# Side-chain replacements in a minibinder against a Syntrophomonadaceae phosphoesterase

A phenylalanine on a β-strand is the lone aromatic residue at this site on the target, a phosphoesterase from Syntrophomonadaceae. Aliphatic side chains accompany it, along with loops rich in glutamate and glutamine. All structures and changes in binding described here are computed predictions, not measurements.

Target sequence: MKIAVTGDTHGQVDKILKAIKKQQVDVIIFTGDYVRDARFLEEKLQLPVFSVAGNCDARGEEQQERQIELAQKKFFVTHGHRLYVKRGLQSLYYRAQEVEAQVAIFGHTHTPFCQEVEGIWLINPGSPTYPRGLNPKETYVIINVENNRIFPMVLSLN

Starting binder, 80 residues: MEVHLRNLTPEEVKEKLRELKEEEGLDVKQLLRQVEQGLLALKRVNAMTQIFDIDGYRFRFPFRKEGGKVRVDLEIKPLN

Predicted complex (target, then binder):
Amino acid sequence: MKIAVTGDTHGQVDKILKAIKKQQVDVIIFTGDYVRDARFLEEKLQLPVFSVAGNCDARGEEQQERQIELAQKKFFVTHGHRLYVKRGLQSLYYRAQEVEAQVAIFGHTHTPFCQEVEGIWLINPGSPTYPRGLNPKETYVIINVENNRIFPMVLSLN
Amino acid sequence: MEVHLRNLTPEEVKEKLRELKEEEGLDVKQLLRQVEQGLLALKRVNAMTQIFDIDGYRFRFPFRKEGGKVRVDLEIKPLN
Repeated sequence: MKIAVTGDTHGQVDKILKAIKKQQVDVIIFTGDYVRDARFLEEKLQLPVFSVAGNCDARGEEQQERQIELAQKKFFVTHGHRLYVKRGLQSLYYRAQEVEAQVAIFGHTHTPFCQEVEGIWLINPGSPTYPRGLNPKETYVIINVENNRIFPMVLSLN
Repeated sequence: MEVHLRNLTPEEVKEKLRELKEEEGLDVKQLLRQVEQGLLALKRVNAMTQIFDIDGYRFRFPFRKEGGKVRVDLEIKPLN
């Protein structure tokens, strides 16, 4: 199974749409900002885009978090602003542990992050259009789930 | 409210959600969209489960193919 992860597109979707088309994925997870970009991707690709609301999305437009079971793995998805991910990942990790997720997917920082911490993958796709940080790169993530194992990879659009 | 229904067709799930809108006043628009996303996912995968906390309830939707047919469970529990 091949999963694309993106978010924090902030209205600019052309690059990420083209990149995801080339990957031939099964499903897409979208971390918010903006949910309308996720709906555009779903329409154009005719693939399910499981989105959560970001801090810039209208109240009630989408859920703030969701849990998705795919290929016998549980994914916890949040934008991360309510868990203060700009200050550290402790609350994100505890929330993922509480729901027994193998993967926690977040956004908000516009900076990619991909590490397995105490048996849980913590994954931020960064932003494909508005990256932040000292040496910013336009990024997204591909997760392969094969043989009951999770293989995430951060990819650059630059 | 607590609901535990198994082996529904997609149409039966949608009908039950509409009944809950009529009887309990739930805003089911998001839930109906989630059913459509589950159906779209089953074009690519054989099974998936979506879990949501909405309006003080936890909704759990296991989606699966059985003999080429789509089956869905609908589980609703109060959070507290």

The binder's second helix crosses target Pro48 and Phe50, while its second strand pairs with the target backbone at Gln67 and Glu69. Every replacement is in the binder. Each variant is made from, and compared with, the best design so far, called the reference.

## 1. T49H, I51G and D53Y

On the second strand, binder Thr49 and Ile51 form backbone hydrogen bonds with target Glu69 and Gln67, while binder Asp53 has no steady partner. The predicted consequence of replacing all three is greatly weakened binding. No reliable pose emerges. Glycine may destabilize the paired strand, although its effect is not isolated.

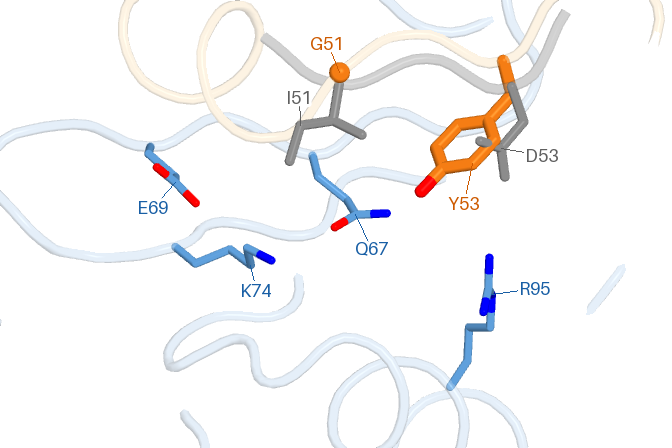
I51G and D53Y laid onto the reference pose near target Gln67, Glu69 and Arg95, with old side chains gray, new ones orange and target residues blue. The close-ups each come from a single predicted structure, whose polar contacts are dashed; a bond that most other predictions lack is treated as absent in the text.

## 2. L40M

Binder Leu40, on the second helix, rests against target Glu42, Gln46, Leu47 and Pro48. The computed binding outcome for L40M is a wash, and the reference stands. Methionine keeps all these contacts except Gln46, suggesting that a similarly sized nonpolar side chain can serve here.

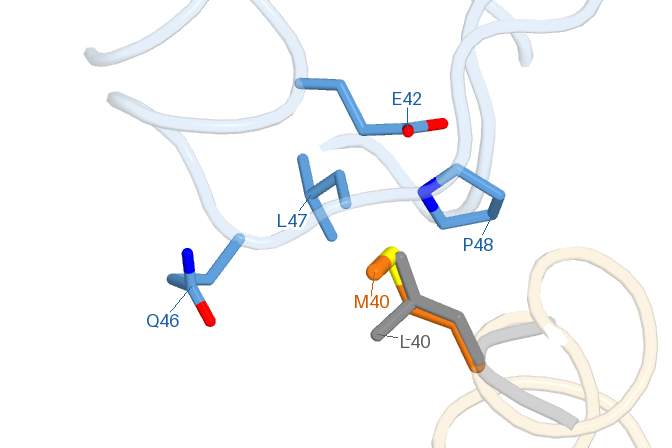
L40M beside target Glu42, Gln46, Leu47 and Pro48.

## 3. I51H, F52T and R60H

Binder Ile51 and Phe52 lie against target Gln67 and Gln63, and Arg60, on the binder's third strand, forms a salt bridge with target Glu69. Were the binder to take on these replacements, the expected result would be a loss of binding. His51 keeps the backbone pairing and Thr52 hydrogen-bonds to target Gln63. The cost may lie in losing the salt bridge and the bond from binder Gln34 to target Arg66.

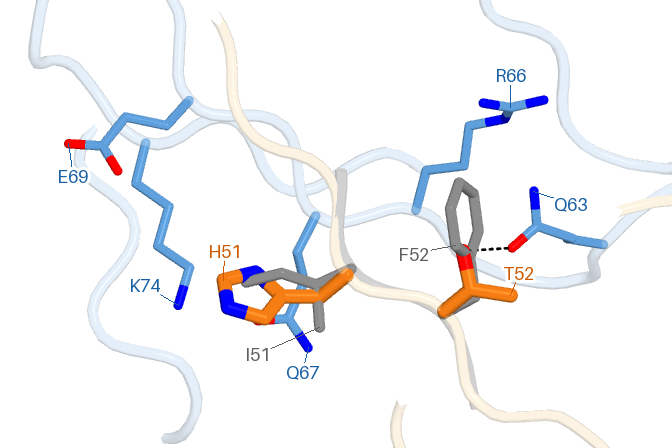
I51H and F52T with target Gln63, Arg66, Gln67 and Glu69.

## 4. Q37F, I51H and F52K

From the helix, binder Gln37 hydrogen-bonds to target Glu42 and the Val49 backbone and touches Phe50; binder Ile51 and Phe52 meet target Gln67 and Gln63. This variant is predicted to bind far less avidly than the reference. It cannot be placed with confidence, so contacts offer no explanation, though a phenyl ring cannot supply glutamine's hydrogen bonds.

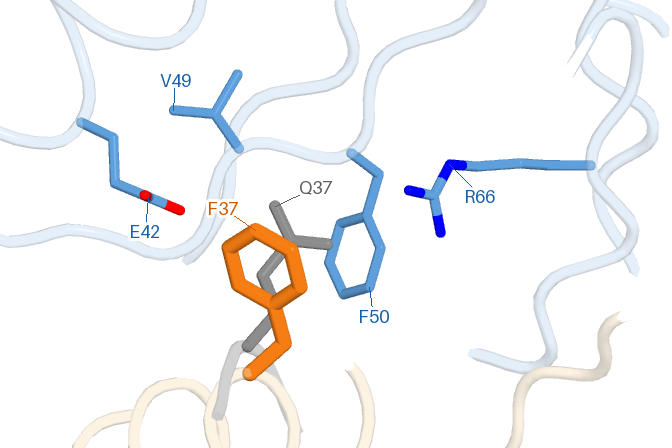
Q37F with target Glu42, Val49, Phe50 and Arg66.

## 5. Q37F, Q50H and F52N

Binder Gln37 and Phe52 now change alongside Gln50, a strand residue that touches target Phe50 and bonds to Arg66. If these replacements go ahead, the reference is expected to remain the better binder. Phe37 lies against target Pro48, Val49 and Phe50 without hydrogen bonds, while binder His50 and Asn52 only graze the surface. The added packing apparently fails to repay the lost polar contacts.

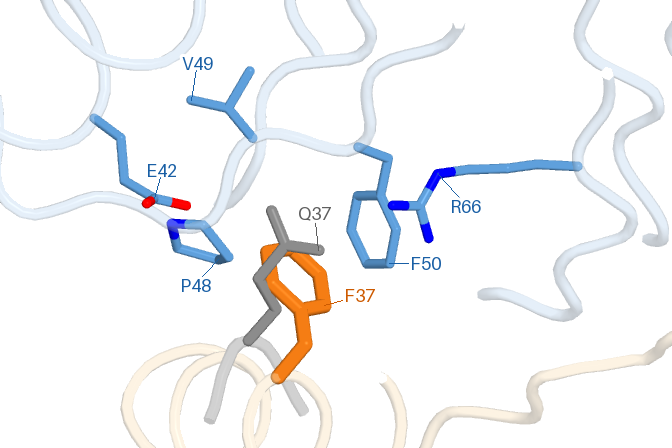
Q37F among target Glu42, Pro48, Val49 and Phe50.

## 6. R33A, Q34H and D53F

On the helix, binder Arg33 pairs with target Glu62 near the like-charged Arg39, and binder Gln34 bonds to target Arg66; binder Asp53 is unengaged. Modelling says these replacements weaken the interface. Ala33 makes no steady contact, and His34 and Phe53 make only marginal ones. Losing two polar links plausibly outweighs any relief of repulsion.

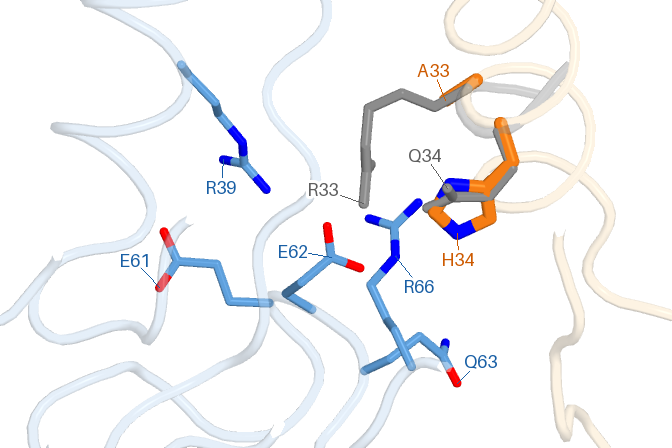
Q34H and R33A with target Arg39, Glu62 and Arg66.

## 7. Q37H, A41F and F52A

Binder Ala41, a helical turn beyond the hydrogen-bonding Gln37, sits against target Pro48, and binder Phe52 touches target Gln63. The predicted consequence of these replacements is much weaker binding. Phe41 reaches target Val27, Pro48, Phe50 and Leu70, but His37 keeps only the bond to target Glu42, and Ala52 scarcely reaches its partner. The bulky ring may keep the helix from seating properly.

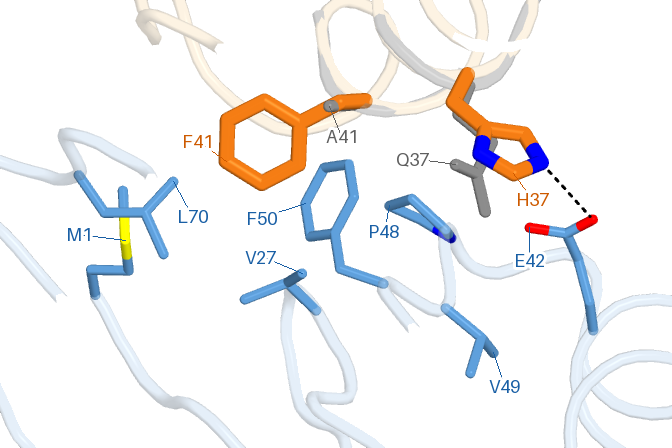
Q37H and A41F with target Val27, Glu42, Pro48, Phe50 and Leu70.

## 8. A41N, I51K and F52T

Binder Ala41, Ile51 and Phe52 contact target Pro48, Gln67 and Gln63, respectively. Against the reference, the computed binding outcome is a large loss. No dependable pose is found. Asparagine may be too polar for the surface around target Pro48, and lysine favors a strand less than isoleucine does.

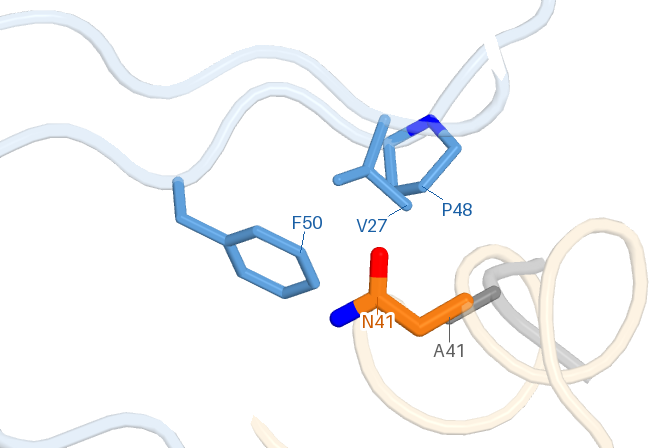
A41N laid onto the reference pose near target Val27, Pro48 and Phe50.

## 9. M48V

Binder Met48, on the second strand, leans on target Phe50. Were the binder to take on M48V, the predicted result would be improved binding. Val48 contacts target Leu70 instead. Its short, β-branched side chain may both fit this nonpolar spot and steady the strand. This variant becomes the reference.

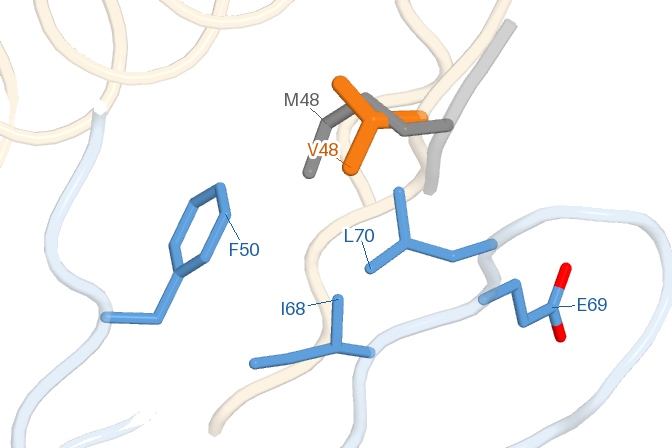
M48V with target Phe50, Ile68, Glu69 and Leu70.

## 10. Q30T, V48K and F52S

Binder Gln30, on the helix, skims the target loop at Gly60, Glu62 and Gln63; binder Val48 and Phe52 touch target Leu70 and Gln63. This variant is expected to bind far less avidly than the reference. Its placement is uncertain, but a charge beside target Leu70 is a plausible liability.

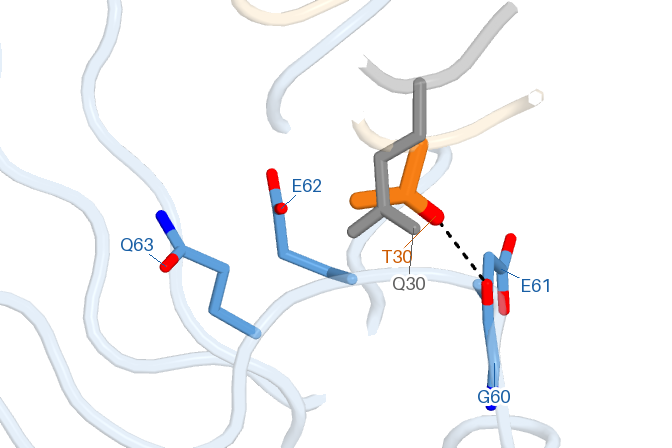
Q30T beside target Gly60, Glu61, Glu62 and Gln63.

## 11. L40W, F52Y and R60N

Binder Leu40 covers the patch around target Leu47, while binder Phe52 and Arg60 engage target Gln63 and Glu69. If these replacements go ahead, the reference is predicted to be much the better binder. Trp40 keeps leucine's partners, but Tyr52 makes little contact and Asn60 loses the salt bridge. Binder Gln34 also releases target Arg66. These losses may matter more than tryptophan's bulk.

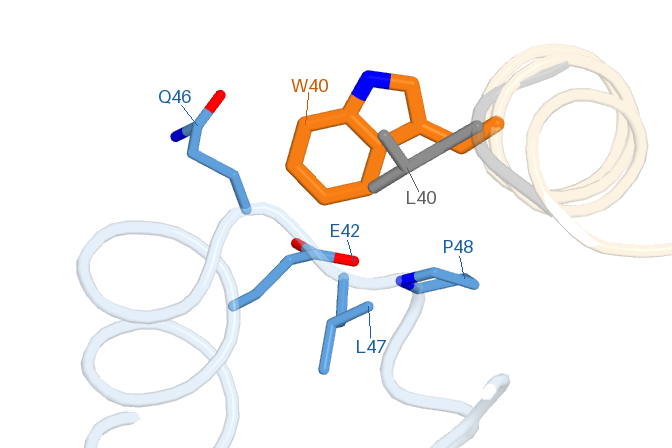
L40W with target Glu42, Gln46, Leu47 and Pro48.

## 12. A41N, Q50M and R58K

Binder Ala41 and Gln50 touch target Pro48 and Phe50, and Arg58, on the binder's third strand, lies near target Arg95. Modelling says these replacements severely weaken the interface. There is no trustworthy pose to interpret. A41N is shared with variant 8, which makes it a suspect without establishing its role.

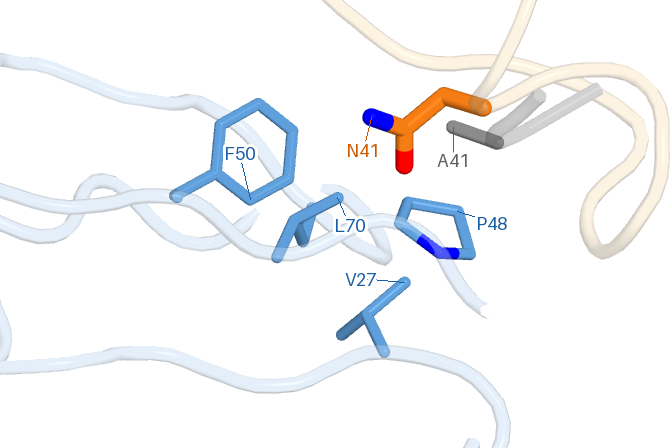
A41N with target Val27, Pro48, Phe50 and Leu70.

## 13. R33Y, T49W and I51S

Binder Arg33 forms a salt bridge with target Glu62, while binder Thr49 and Ile51 pair with the target strand. The predicted consequence of replacing them is sharply weakened binding. Tyr33 bonds to target Glu42, Trp49 reaches target Lys74, and both backbone bonds survive. However, Ser51 loses its packing against target Gln67, and binder Arg60 loses its salt bridge, perhaps crowded out by tryptophan.

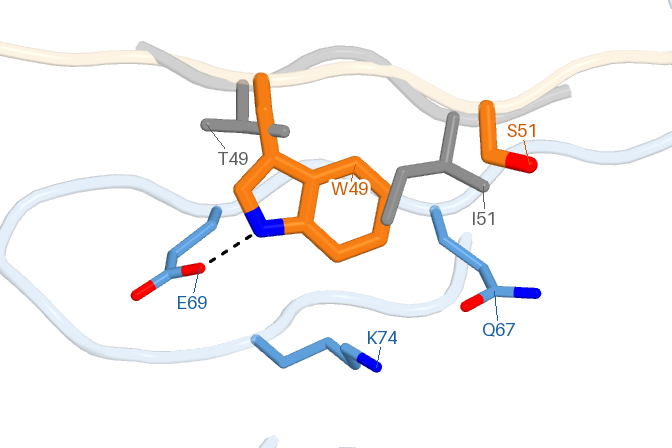
T49W and I51S with target Gln67, Glu69 and Lys74.

## 14. R44D, F52V and D53N

Binder Arg44, on the helix, bonds to the target Val25 backbone and touches Asp26 and Leu47; binder Phe52 and, faintly, Asp53 meet target Gln63. The computed binding outcome is about even, and the reference is retained. The pose changes, however: Asp44 meets target Lys22, Val52 meets target Phe151, and Asn53 meets target Glu116 and Trp121. The tie therefore says little about tolerance in the original pose.

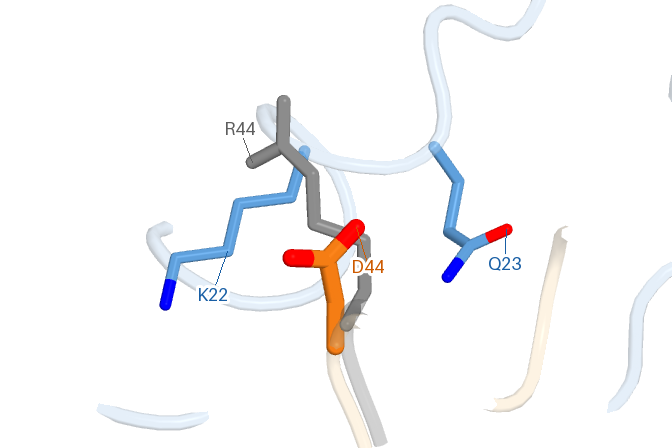
R44D near target Lys22 and Gln23, with the reference laid onto the variant's pose.

## 15. Q37N, L40D and R60T

Binder Gln37 and Leu40 both contact target Glu42 and the stretch around Pro48, and binder Arg60 pairs with target Glu69. Were the binder to adopt these replacements, a large loss of binding would be expected. Asn37 trades the bond to target Glu42 for one to Arg66, Asp40 brings a negative charge near that glutamate, and Thr60 disengages. Repulsion, lost packing and the missing salt bridge may all contribute.

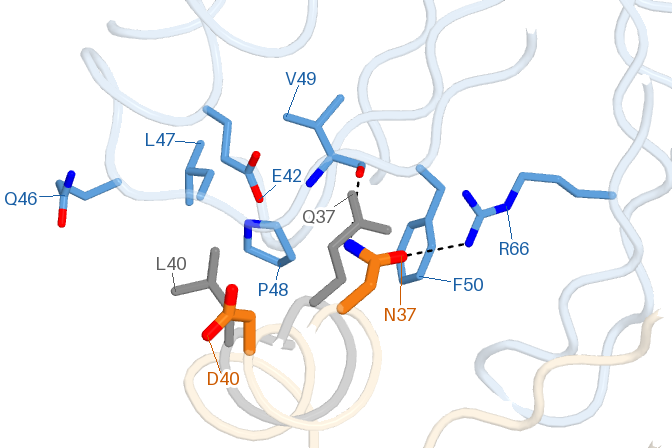
Q37N and L40D with target Glu42, Pro48, Val49 and Arg66.

## 16. Q30F, A47K and F52L

Binder Gln30 brushes the target's acidic loop; on the strand, binder Ala47 grazes target Glu69 and Leu70, and binder Phe52 touches target Gln63. This variant is predicted to bind more avidly than the reference. Phe30 lies against target Glu62 and Gln63, Leu52 meets target Arg66, and Lys47 stays peripheral. Fuller coverage of the loop may explain the gain. All three replacements are carried forward.

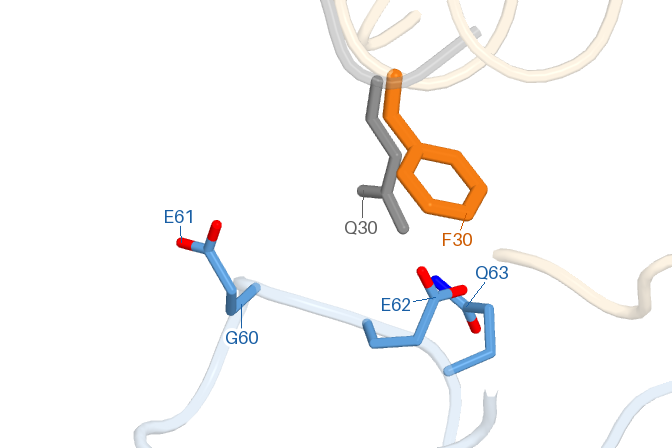
Q30F beside target Gly60, Glu61, Glu62 and Gln63.

## 17. R33K, Q50L and I51T

Binder Arg33 now sits near target Arg39 without a salt bridge. Binder Gln50 contacts target Phe50 and Arg66, and binder Ile51 contacts target Gln67 and Glu69. If these replacements go ahead, the reference is expected to be outperformed. Lys33 pairs with target Glu62, Leu50 nestles against target Phe50 and Ile68, and Thr51 keeps the backbone bond. Binder Phe30 also reaches target Glu61. Better charge pairing and nonpolar packing probably share the credit, and all three are kept.

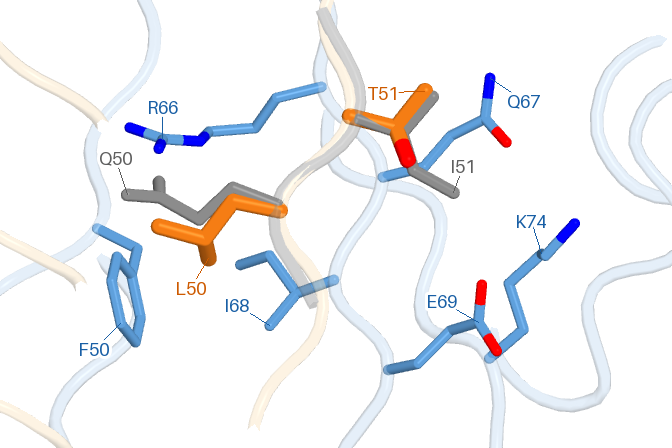
Q50L and I51T with target Phe50, Arg66, Gln67 and Ile68.

## The final design and what the target favors

Variant 17 is the best overall, with a confidently modelled interface and far better predicted binding than the start. It carries Q30F, R33K, A47K, M48V, Q50L, I51T and F52L.

Final sequence: MEVHLRNLTPEEVKEKLRELKEEEGLDVKFLLKQVEQGLLALKRVNKVTLTLDIDGYRFRFPFRKEGGKVRVDLEIKPLN

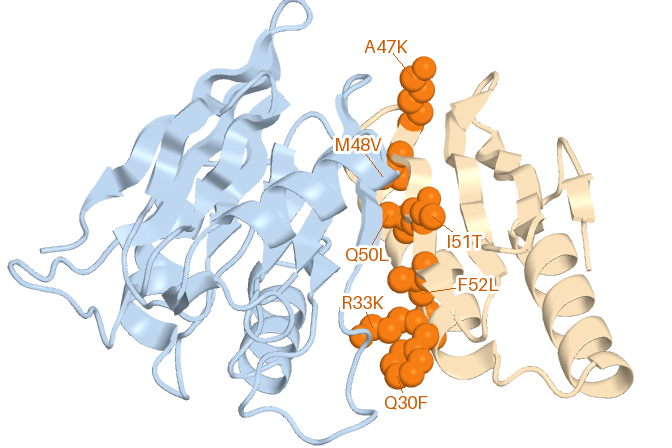
The final complex, with the target pale blue, the binder pale orange and side chains that differ from the start as orange spheres.

The predictions favor a binder strand paired with target Gln67 and Glu69 through β-branched residues at positions 49 and 51. Aliphatic side chains alternate with these: valine at 48 against target Leu70, leucine at 50 against target Phe50 and Ile68, and leucine at 52 against target Gln63 and Arg66. Binder Arg60 adds a salt bridge to target Glu69.

On the helix, they favor hydrogen-bonding glutamines at 34 and 37, leucine or methionine at 40, and a small alanine at 41. Phenylalanine at 30 and lysine at 33 engage the target's acidic loop.

Disfavored variants replace binder Gln37 or Arg60, enlarge position 41, put charge at 40 or 48, or give up β-branching at 51. Only L40M and M48V are tested alone, so the other preferences are inferred from combinations. Overall, the predictions favor adding nonpolar contact while preserving the strand pairing and these polar anchors.